The target is a fungal oxidoreductase. The site considered here consists of a β-strand and the helices around it, a surface that mixes backbone hydrogen-bonding groups with nonpolar and charged side chains.

Target sequence: MLTADSDAELEDIFLTNVFAPIRLARTVLPHMRRTGAGVIFNVAGIGGFSGSPNAGAYCSSKAALATFTEALQRETGPLGIRVCLVQLGHFRTAFLKAGHRLHTALRIVDYDPVLDPLRKAFNGLDGHQPGDPGKAARALVHIASLGADSIPTLLALGSDVVPAELSAHEAKRQAFLAHDTWTNSMGFDA

The starting design is a 66-residue minibinder: MDDDDVVEVELPRSDGGTVRARARAEARATILVPVDDLDEELRELLEDVLSEGNVDESIGLFDIDD

Modelled complex:
């Protein structure tokens, strides 16, 4: 569970997934602005559009990168710079085989009824992921070789990405529709 | 290849070390892959594809140097 992550674990996830990509994008941008051209791909992942139990820090980091990328797209597009958010699905890599660090260093037994089924489901996913990482790599290089106008602003790689994202968005849509009365009464009175 | 056009970013780690990341400042396209266990194999595969000699050398990767 996110509340069991150490401060160091949380910080390192954000260092790797958020701060480093953002700062590096900022260091390549001056040249692209001078030339009026450039392409940036920010690679995020399937967890970035909703929080999952036991993966809150990871999901949060991917969501932060995705939101930053959207802001960057709007800022740089008028300058001739193309920015693409890449959403990767689950790929058959060493990630799940090494027992990727979706677990925390601390176990808080109160969470076991929630986390044990998820750990079991996650372990069962290893070796059964739908994506081929070699195909993802070739697709990224191919698309990066295209002219900027042919590069999408949002690129989903993996057959599981679109269904998962649409499901998460629908759940949020239903929640928003349920609160109309309170939501719309906050304005100043005429 | 010109070392002048490489930019570096240094970020302190919580354990007292640093993370360094490099990119070509003048690359036409830059692919920024966060470096954790999930993305390490993707980055290696991207390097393999780029090294096959069939791609525009102006495509750069985000490298982290420990």
């Amino acid at each position: 569970m996110l509340t069991a992550d150490s401060d160091a674990e949380l910080e390192d996830i954000f260092l790797t997934n958020v701060f480093a990509p953002i700062r590096l994008a900022r260091t390549v941008l001056p040249h692209m602005r001078r030339t009026g051209a450039g392409v940036i791909f920010n690679v995020a992942g399937i967890g970035g559009f909703s929080g999952s139990p036991n993966a809150g820090a990871y999901c949060s980091s991917k969501a932060a990168l995705a939101t930053f990328t959207e802001a960057l797209q709007r800022e740089t597009g008028p300058l001739g710079i193309r920015v693409c958010l890449v959403q990767l699905g689950h790929f058959r890599t060493a990630f799940l085989k090494a027992g990727h660090r979706l677990h925390t260093a601390l176990r808080i037994v109160d969470y076991d009824p929630v986390l044990d089924p998820l750990r079991k489901a996650f372990n069962g996913l290893d070796g059964h992921q739908p994506g081929d990482p070699g195909k993802a790599a070739r697709a990224l290089v191919h698309i990066a070789s295209l002219g900027a106008d042919s590069i999408p602003t949002l690129l989903a790689l993996g057959s599981d990405v679109v269904p998962a994202e649409l499901s998460a968005h629908e759940a949020k849509r239903q929640a928003f529709l349920a609160h109309d009365t309170w939501t719309n009464s906050m304005g100043f009175d005429a | 290849m010109d070392d002048d056009d490489v930019v570096e970013v240094e970020l302190p780690r919580s354990d007292g070390g640093t993370v360094r990341a490099r990119a070509r400042a003048e690359a036409r396209a830059t692919i920024l892959v966060p470096v954790d266990d999930l993305d390490e194999e993707l980055r290696e595969l991207l390097e393999d594809v780029l090294s096959e000699g069939n791609v525009d050398e102006s495509i750069g990767l985000f490298d982290i140097d420990d």

All structures, and all verdicts on whether a mutation strengthens, weakens or maintains binding, come from calculation rather than experiment. Each mutant is made from, and compared with, the best design so far, called the template. Residues belong to the binder unless marked as the target's.

## Mutant 1

V9Q/A27W/L32W gives a predicted loss. The mutations put an amide on the first strand and bulky indole rings in a loop and on the third strand. Neither the starting design nor this mutant can be placed reliably on the target, so no contacts explain the result.

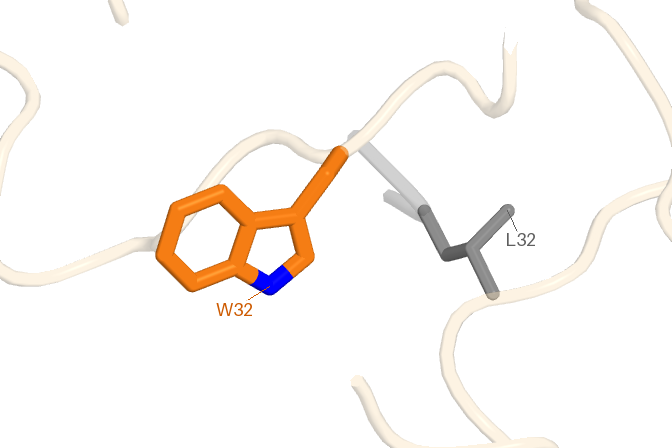
L32W, with the old binder laid onto the new pose: the old side chain is gray, the new one orange, and target residues, blue in close-ups, are here too distant to be drawn. Each close-up shows one of several predicted models, with close polar atoms joined by dashes; a bond that most other predictions lack is treated as absent in the text.

## Mutant 2

S14D/L50M/V55I is disfavored by the calculation. One loop gains a negative charge, while nonpolar residues in the helix and another loop change shape. There is still no dependable binding mode to interpret, and the starting design remains the template.

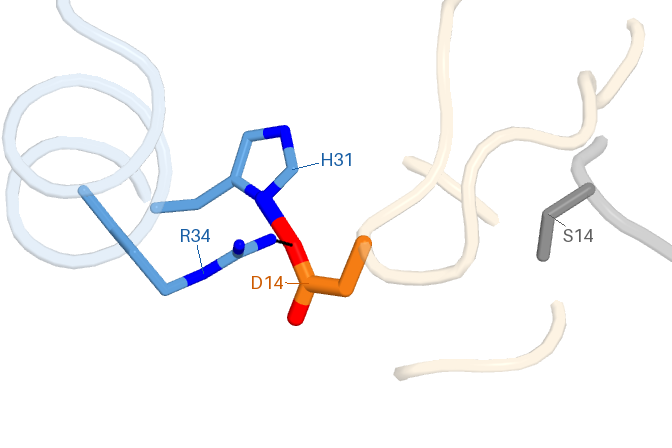
S14D near target H31 and R34, with the old binder laid onto the new pose.

## Mutant 3

T30I/L32Q/V35S brings a predicted gain and becomes the template. A defined complex now appears, in which the binder's third strand pairs with the target's strand. I30 makes backbone hydrogen bonds with target V39 and F41, and Q32 continues the ladder with target F41 and V43.

The side chains complement this pairing. I30 rests against the nonpolar target V28 and I40, while Q32 hydrogen-bonds to target N42 and the backbone of target P21, which a leucine side chain cannot do. S35 only grazes target T16 and N17. The contacts point to positions 30 and 32, although no mutation is tested alone.

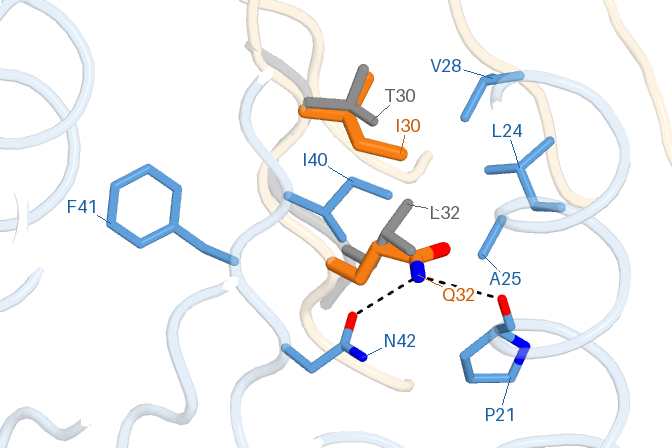
L32Q and T30I among target P21, L24, A25, V28, I40, F41 and N42.

## Mutant 4

For V7H/L11Y/R13W, the result is a predicted loss, and the binder's placement becomes uncertain. In the template, these first-strand residues lie along a helical surface: V7 meets target T27, L11 nestles among target L15, F19, A20 and R23, and R13 forms a salt bridge with target D12. Tryptophan cannot keep that bridge, and the rigid rings may fit this surface poorly.

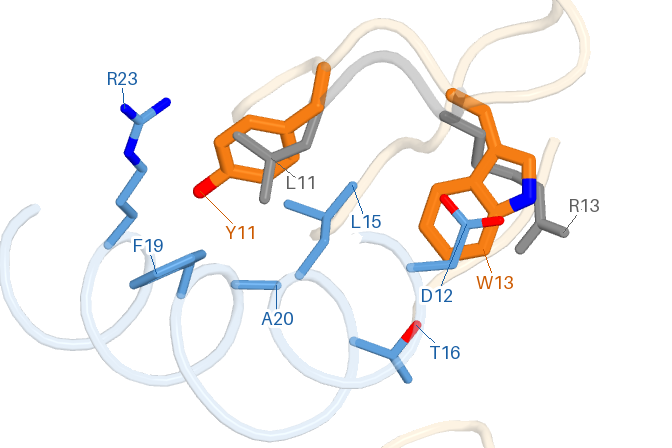
L11Y and R13W beside target D12, L15, T16, F19, A20 and R23.

## Mutant 5

V9R/A25Q/Q32K is strongly disfavored, leaving no reliable complex. V9 normally lies against target R23 and L24, so arginine there could bring like charges together. Lysine at 32 can donate hydrogen bonds but cannot accept them, and probably substitutes poorly for the amide beside target P21 and N42. A25 has only a faint contact to lose, with target H31.

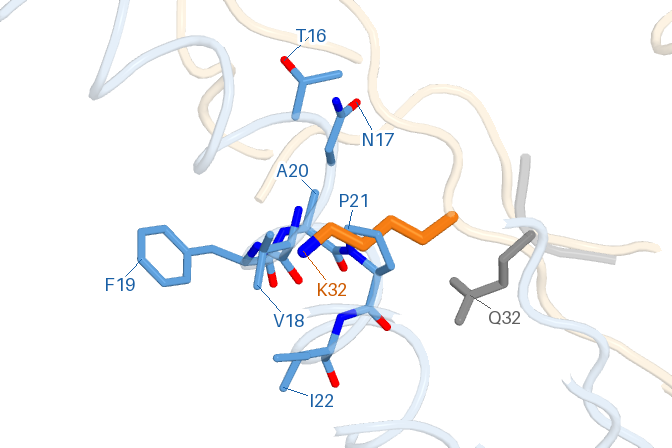
Q32K laid onto the template's pose, beside the target stretch from T16 to I22.

## Mutant 6

E10D/I30V/I31E produces a large predicted loss, and the docking is no longer defined. I31 occupies a hydrophobic patch formed by target F41, L140 and V141, where burying a carboxylate should be costly. This seems a likelier cause than shortening I30 or E10, the latter of which merely brushes target R23.

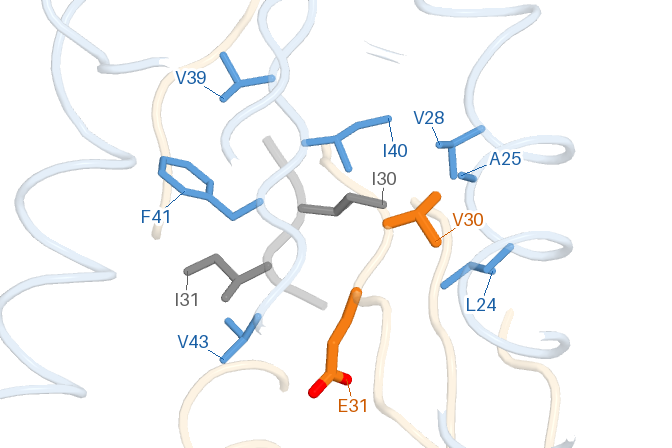
I30V and I31E laid onto the template's pose, with target L24, A25, V28, V39, I40, F41 and V43.

## Mutant 7

E26Y/I30V/L38F is disfavored, although the modelled complex persists. Y26 retains the contact with target H31, and F38 those with target Y58 and F95. V30 keeps the backbone hydrogen bonds but, being one carbon smaller, no longer reaches target V28 and I40. The lost packing is a plausible cause, suggesting that the paired strand also needs side chains that fill the space beside it.

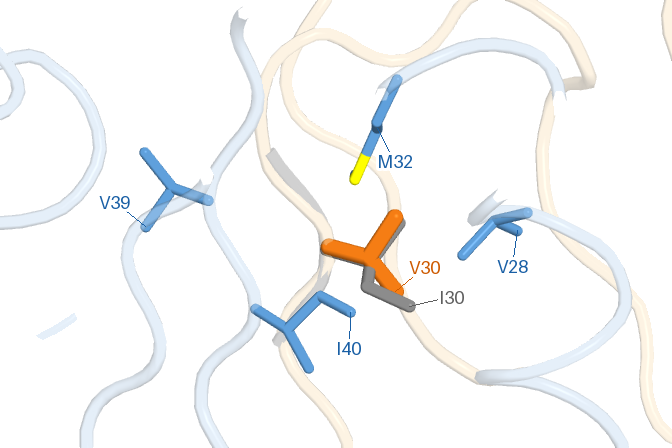
I30V with target V28, M32, V39 and I40.

## Mutant 8

E26K/I31V/L42K leaves predicted binding about the same and is not carried forward. K26 still meets target H31, and V31 holds target F41 and L140 while losing target V141. K42 trades leucine's contacts with target A136 and A137 for target P133.

Nearby, D39 loses its salt bridge with target K62, D37 gains a hydrogen bond to target Y58, and the packing of L45 and V49 changes. These shifts may offset one another. Position 31 apparently tolerates a smaller side chain that stays nonpolar.

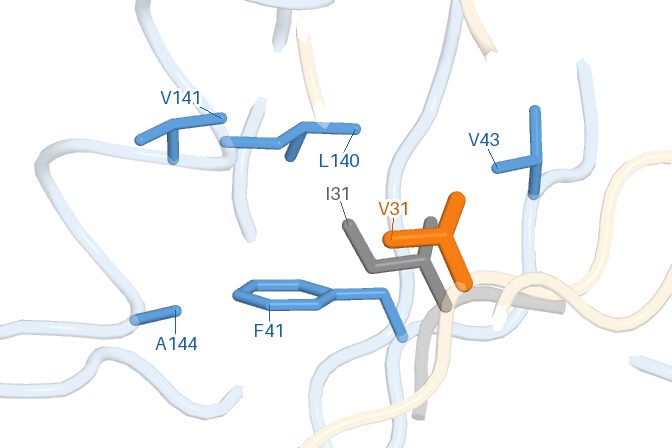
I31V with target F41, V43, L140, V141 and A144.

## Mutant 9

With V9I/I30H/L46R, the predicted loss is large and no trustworthy pose remains. Histidine puts a polar ring where I30 meets target V28 and I40, and arginine puts a charge where L46 meets target A137 and L140. Either could disrupt hydrophobic packing, whereas V9I is chemically conservative.

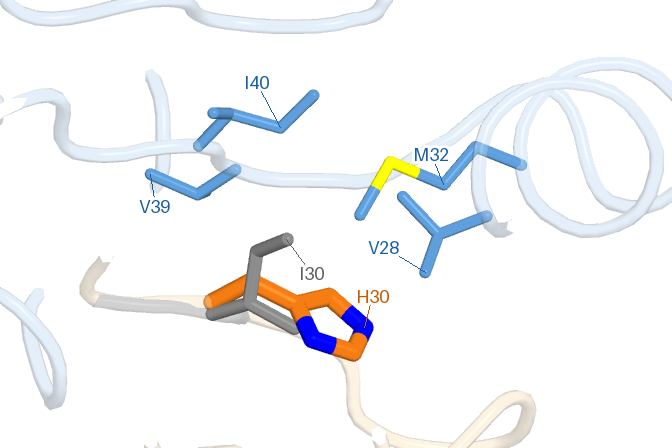
I30H with target V28, M32, V39 and I40.

## Mutant 10

R13K/V33R/S35A is heavily disfavored by the calculation, which can no longer settle on a complex. Lysine could in principle preserve the salt bridge to target D12, and S35 has little contact to give up. Suspicion therefore falls on V33R, which replaces a compact nonpolar neighbor of target V43 with a long, charged one at the end of the paired strand.

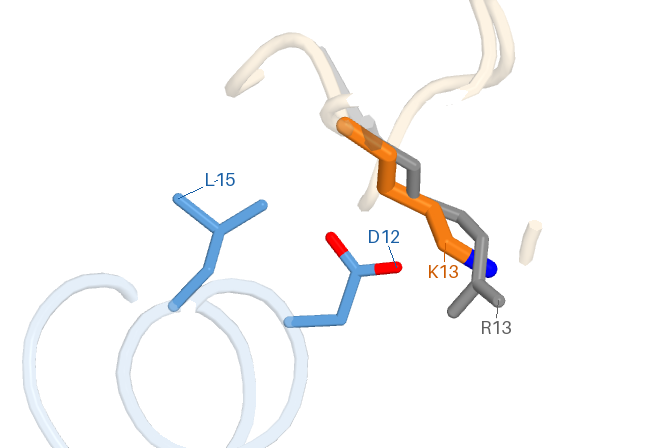
R13K beside target D12 and L15.

## Mutant 11

R22W/Q32W/P34N yields a predicted loss, with an uncertain binding mode. R22 only skims target L24, but the other two positions are closely engaged. An indole is unlikely to reproduce the side-chain hydrogen bonds of Q32, and asparagine lacks the rigid ring that P34 sets against target N17, V43 and L65.

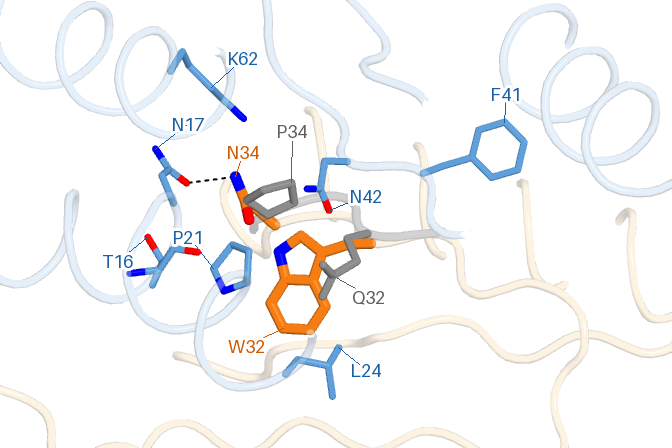
Q32W and P34N among target T16, N17, P21, L24, F41, N42 and K62.

## Mutant 12

I30E/E41H/L42M leads to a large predicted loss, and the binder cannot be positioned with confidence. In the template, E41 touches target T93, and L42 touches target A136 and A137. The clearest mismatch is at position 30, where a carboxylate would face the hydrocarbon of target V28 and I40. Valine, histidine and glutamate here have all appeared in disfavored mutants, though always with other mutations.

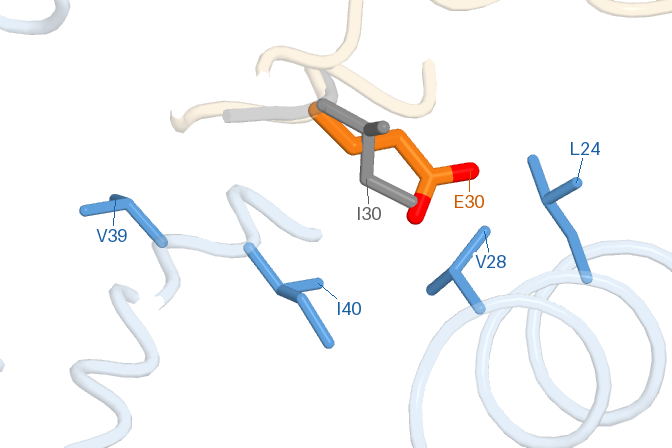
I30E with target L24, V28, V39 and I40.

## Mutant 13

A25M/Q32E/D39Q is strongly disfavored and has no well-defined pose. Glutamate has the shape of glutamine but lacks its amide donor, so it presumably cannot keep the hydrogen bond to the backbone of target P21. D39Q also removes the charge that pairs with target K62, while A25M enlarges a residue at the fringe of the interface.

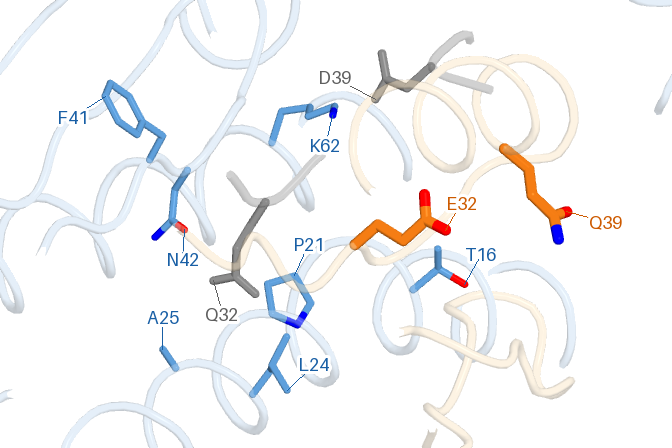
Q32E and D39Q laid onto the template's pose, with target residues including P21, F41, N42 and K62.

## Mutant 14

For L11K/A27E/P34I, the calculation returns a large loss and no dependable complex. Lysine brings a charge into the largely nonpolar seat of L11, next to target R23. Isoleucine removes proline's backbone constraint beside target N17, V43 and L65, and glutamate replaces an alanine lightly touching target H31 and M32. Any of these could contribute.

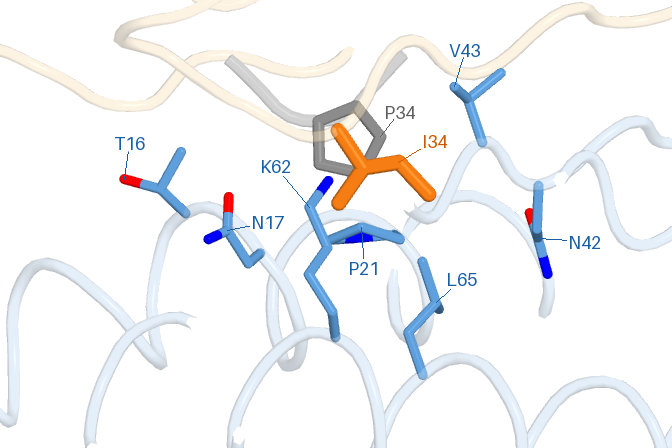
P34I with target T16, N17, P21, N42, V43, K62 and L65.

## Mutant 15

S14R/L42F/V55L is favored by the calculation, and all three mutations enter the template. R14 exchanges serine's hydrogen bonds to target D12 for a salt bridge with target E11. F42 keeps the contacts with target A136 and A137, and its broader ring also reaches target P133. L55 touches target V141 more lightly than valine does.

Elsewhere, D37 pairs with target R101, R28 hydrogen-bonds to the backbone of target L146, and D15 no longer sits near the like charge of target D12, although V9 loses target L24. Better charge pairing and wider packing may both contribute.

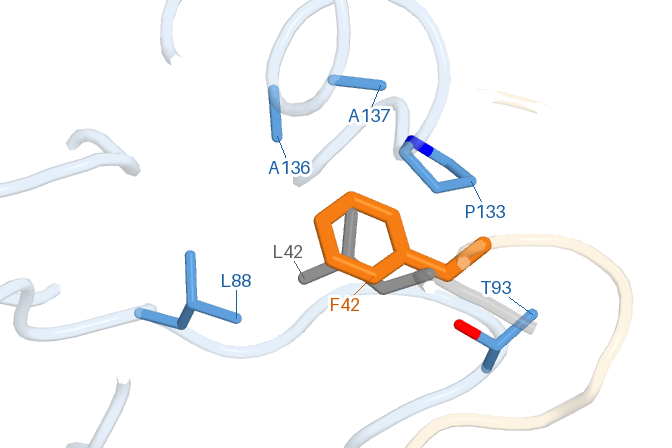
L42F with target L88, T93, P133, A136 and A137.

## Mutant 16

P12A/R14K/D37E is essentially neutral in the calculation, so the template stands. A12, like proline, just grazes target L15. K14 stays against target E11 without the salt bridge, E37 gives up the bridge to target R101, and R28 loses its bond to target L146. A new salt bridge between E52 and target R138 may compensate, suggesting that these ion pairs are partly interchangeable.

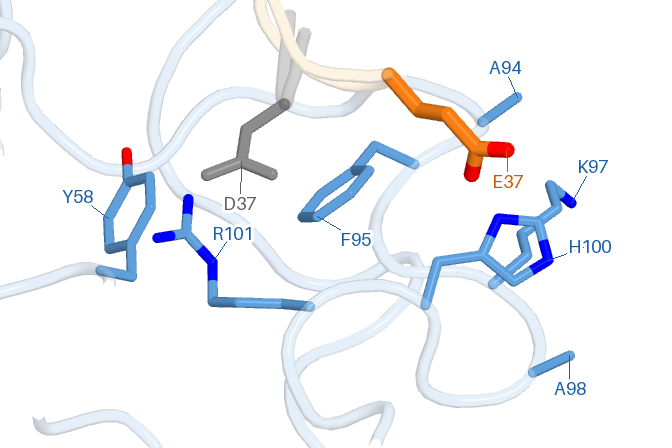
D37E with target residues including Y58, F95, K97 and R101.

## Mutant 17

D36Y/G53R/F62P gives a predicted gain and is retained. Where aspartate scarcely reaches target T16 and N17, Y36 lies across target E9, D12, I13 and T16, and its backbone hydrogen-bonds to target N17. A neutral ring plausibly suits this partly acidic surface better than a carboxylate.

R53 adds light contacts with target R138, V141 and H142. P62 keeps target L24 but loses target A20 and P21, and the bond from R28 to target L146 disappears. Y36 offers the most visible explanation, though its effect is not isolated.

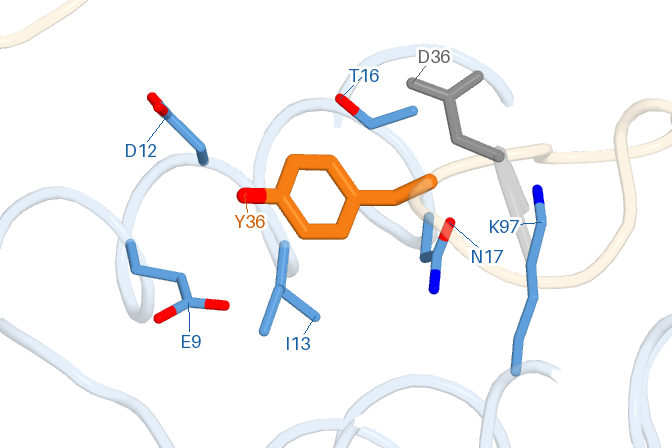
D36Y with target E9, D12, I13, T16, N17 and K97.

## What the target favors

Mutant 17 is the best design overall, with a confidently modelled interface and a large predicted gain over the start. It carries S14R/T30I/L32Q/V35S/D36Y/L42F/G53R/V55L/F62P.

Final sequence: MDDDDVVEVELPRRDGGTVRARARAEARAIIQVPSYDLDEEFRELLEDVLSERNLDESIGLPDIDD

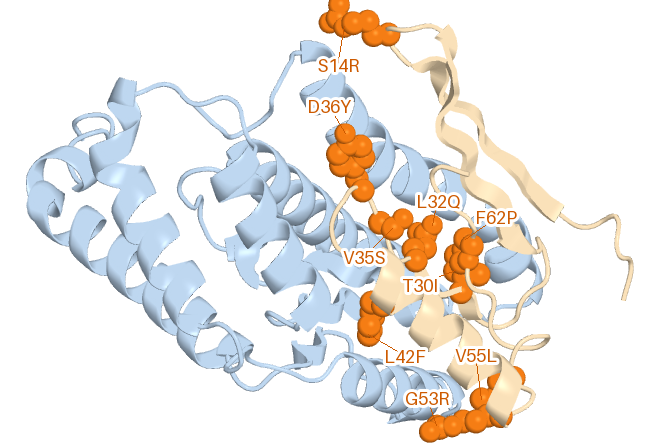
The final complex, with the target pale blue, the binder pale orange, and side chains that differ from the start as orange spheres.

The predictions favor a binder whose strand pairs with the backbone of target V39, F41 and V43. Along that strand, they prefer isoleucine at 30 to fill a hydrophobic space, a nonpolar residue at 31 against target F41 and L140, and glutamine at 32 to hydrogen-bond with target P21 and N42.

Packing on the surrounding helices completes the modelled interface. L11 lies against target L15 and F19, P34 against target L65, and Y36 across target I13 and T16, while F42, L46, V49 and L50 cover the target helix from A136 to V141. Salt bridges from R14 and D37 appear more negotiable, as does position 42, where lysine is tolerated in one combination.

The calculations argue against charges at the nonpolar positions 11, 30, 31, 33 and 46, against shortening I30, and against replacing the amide of Q32 with a charged or bulky group. Because mutations are always tested in groups, each of these preferences is an inference.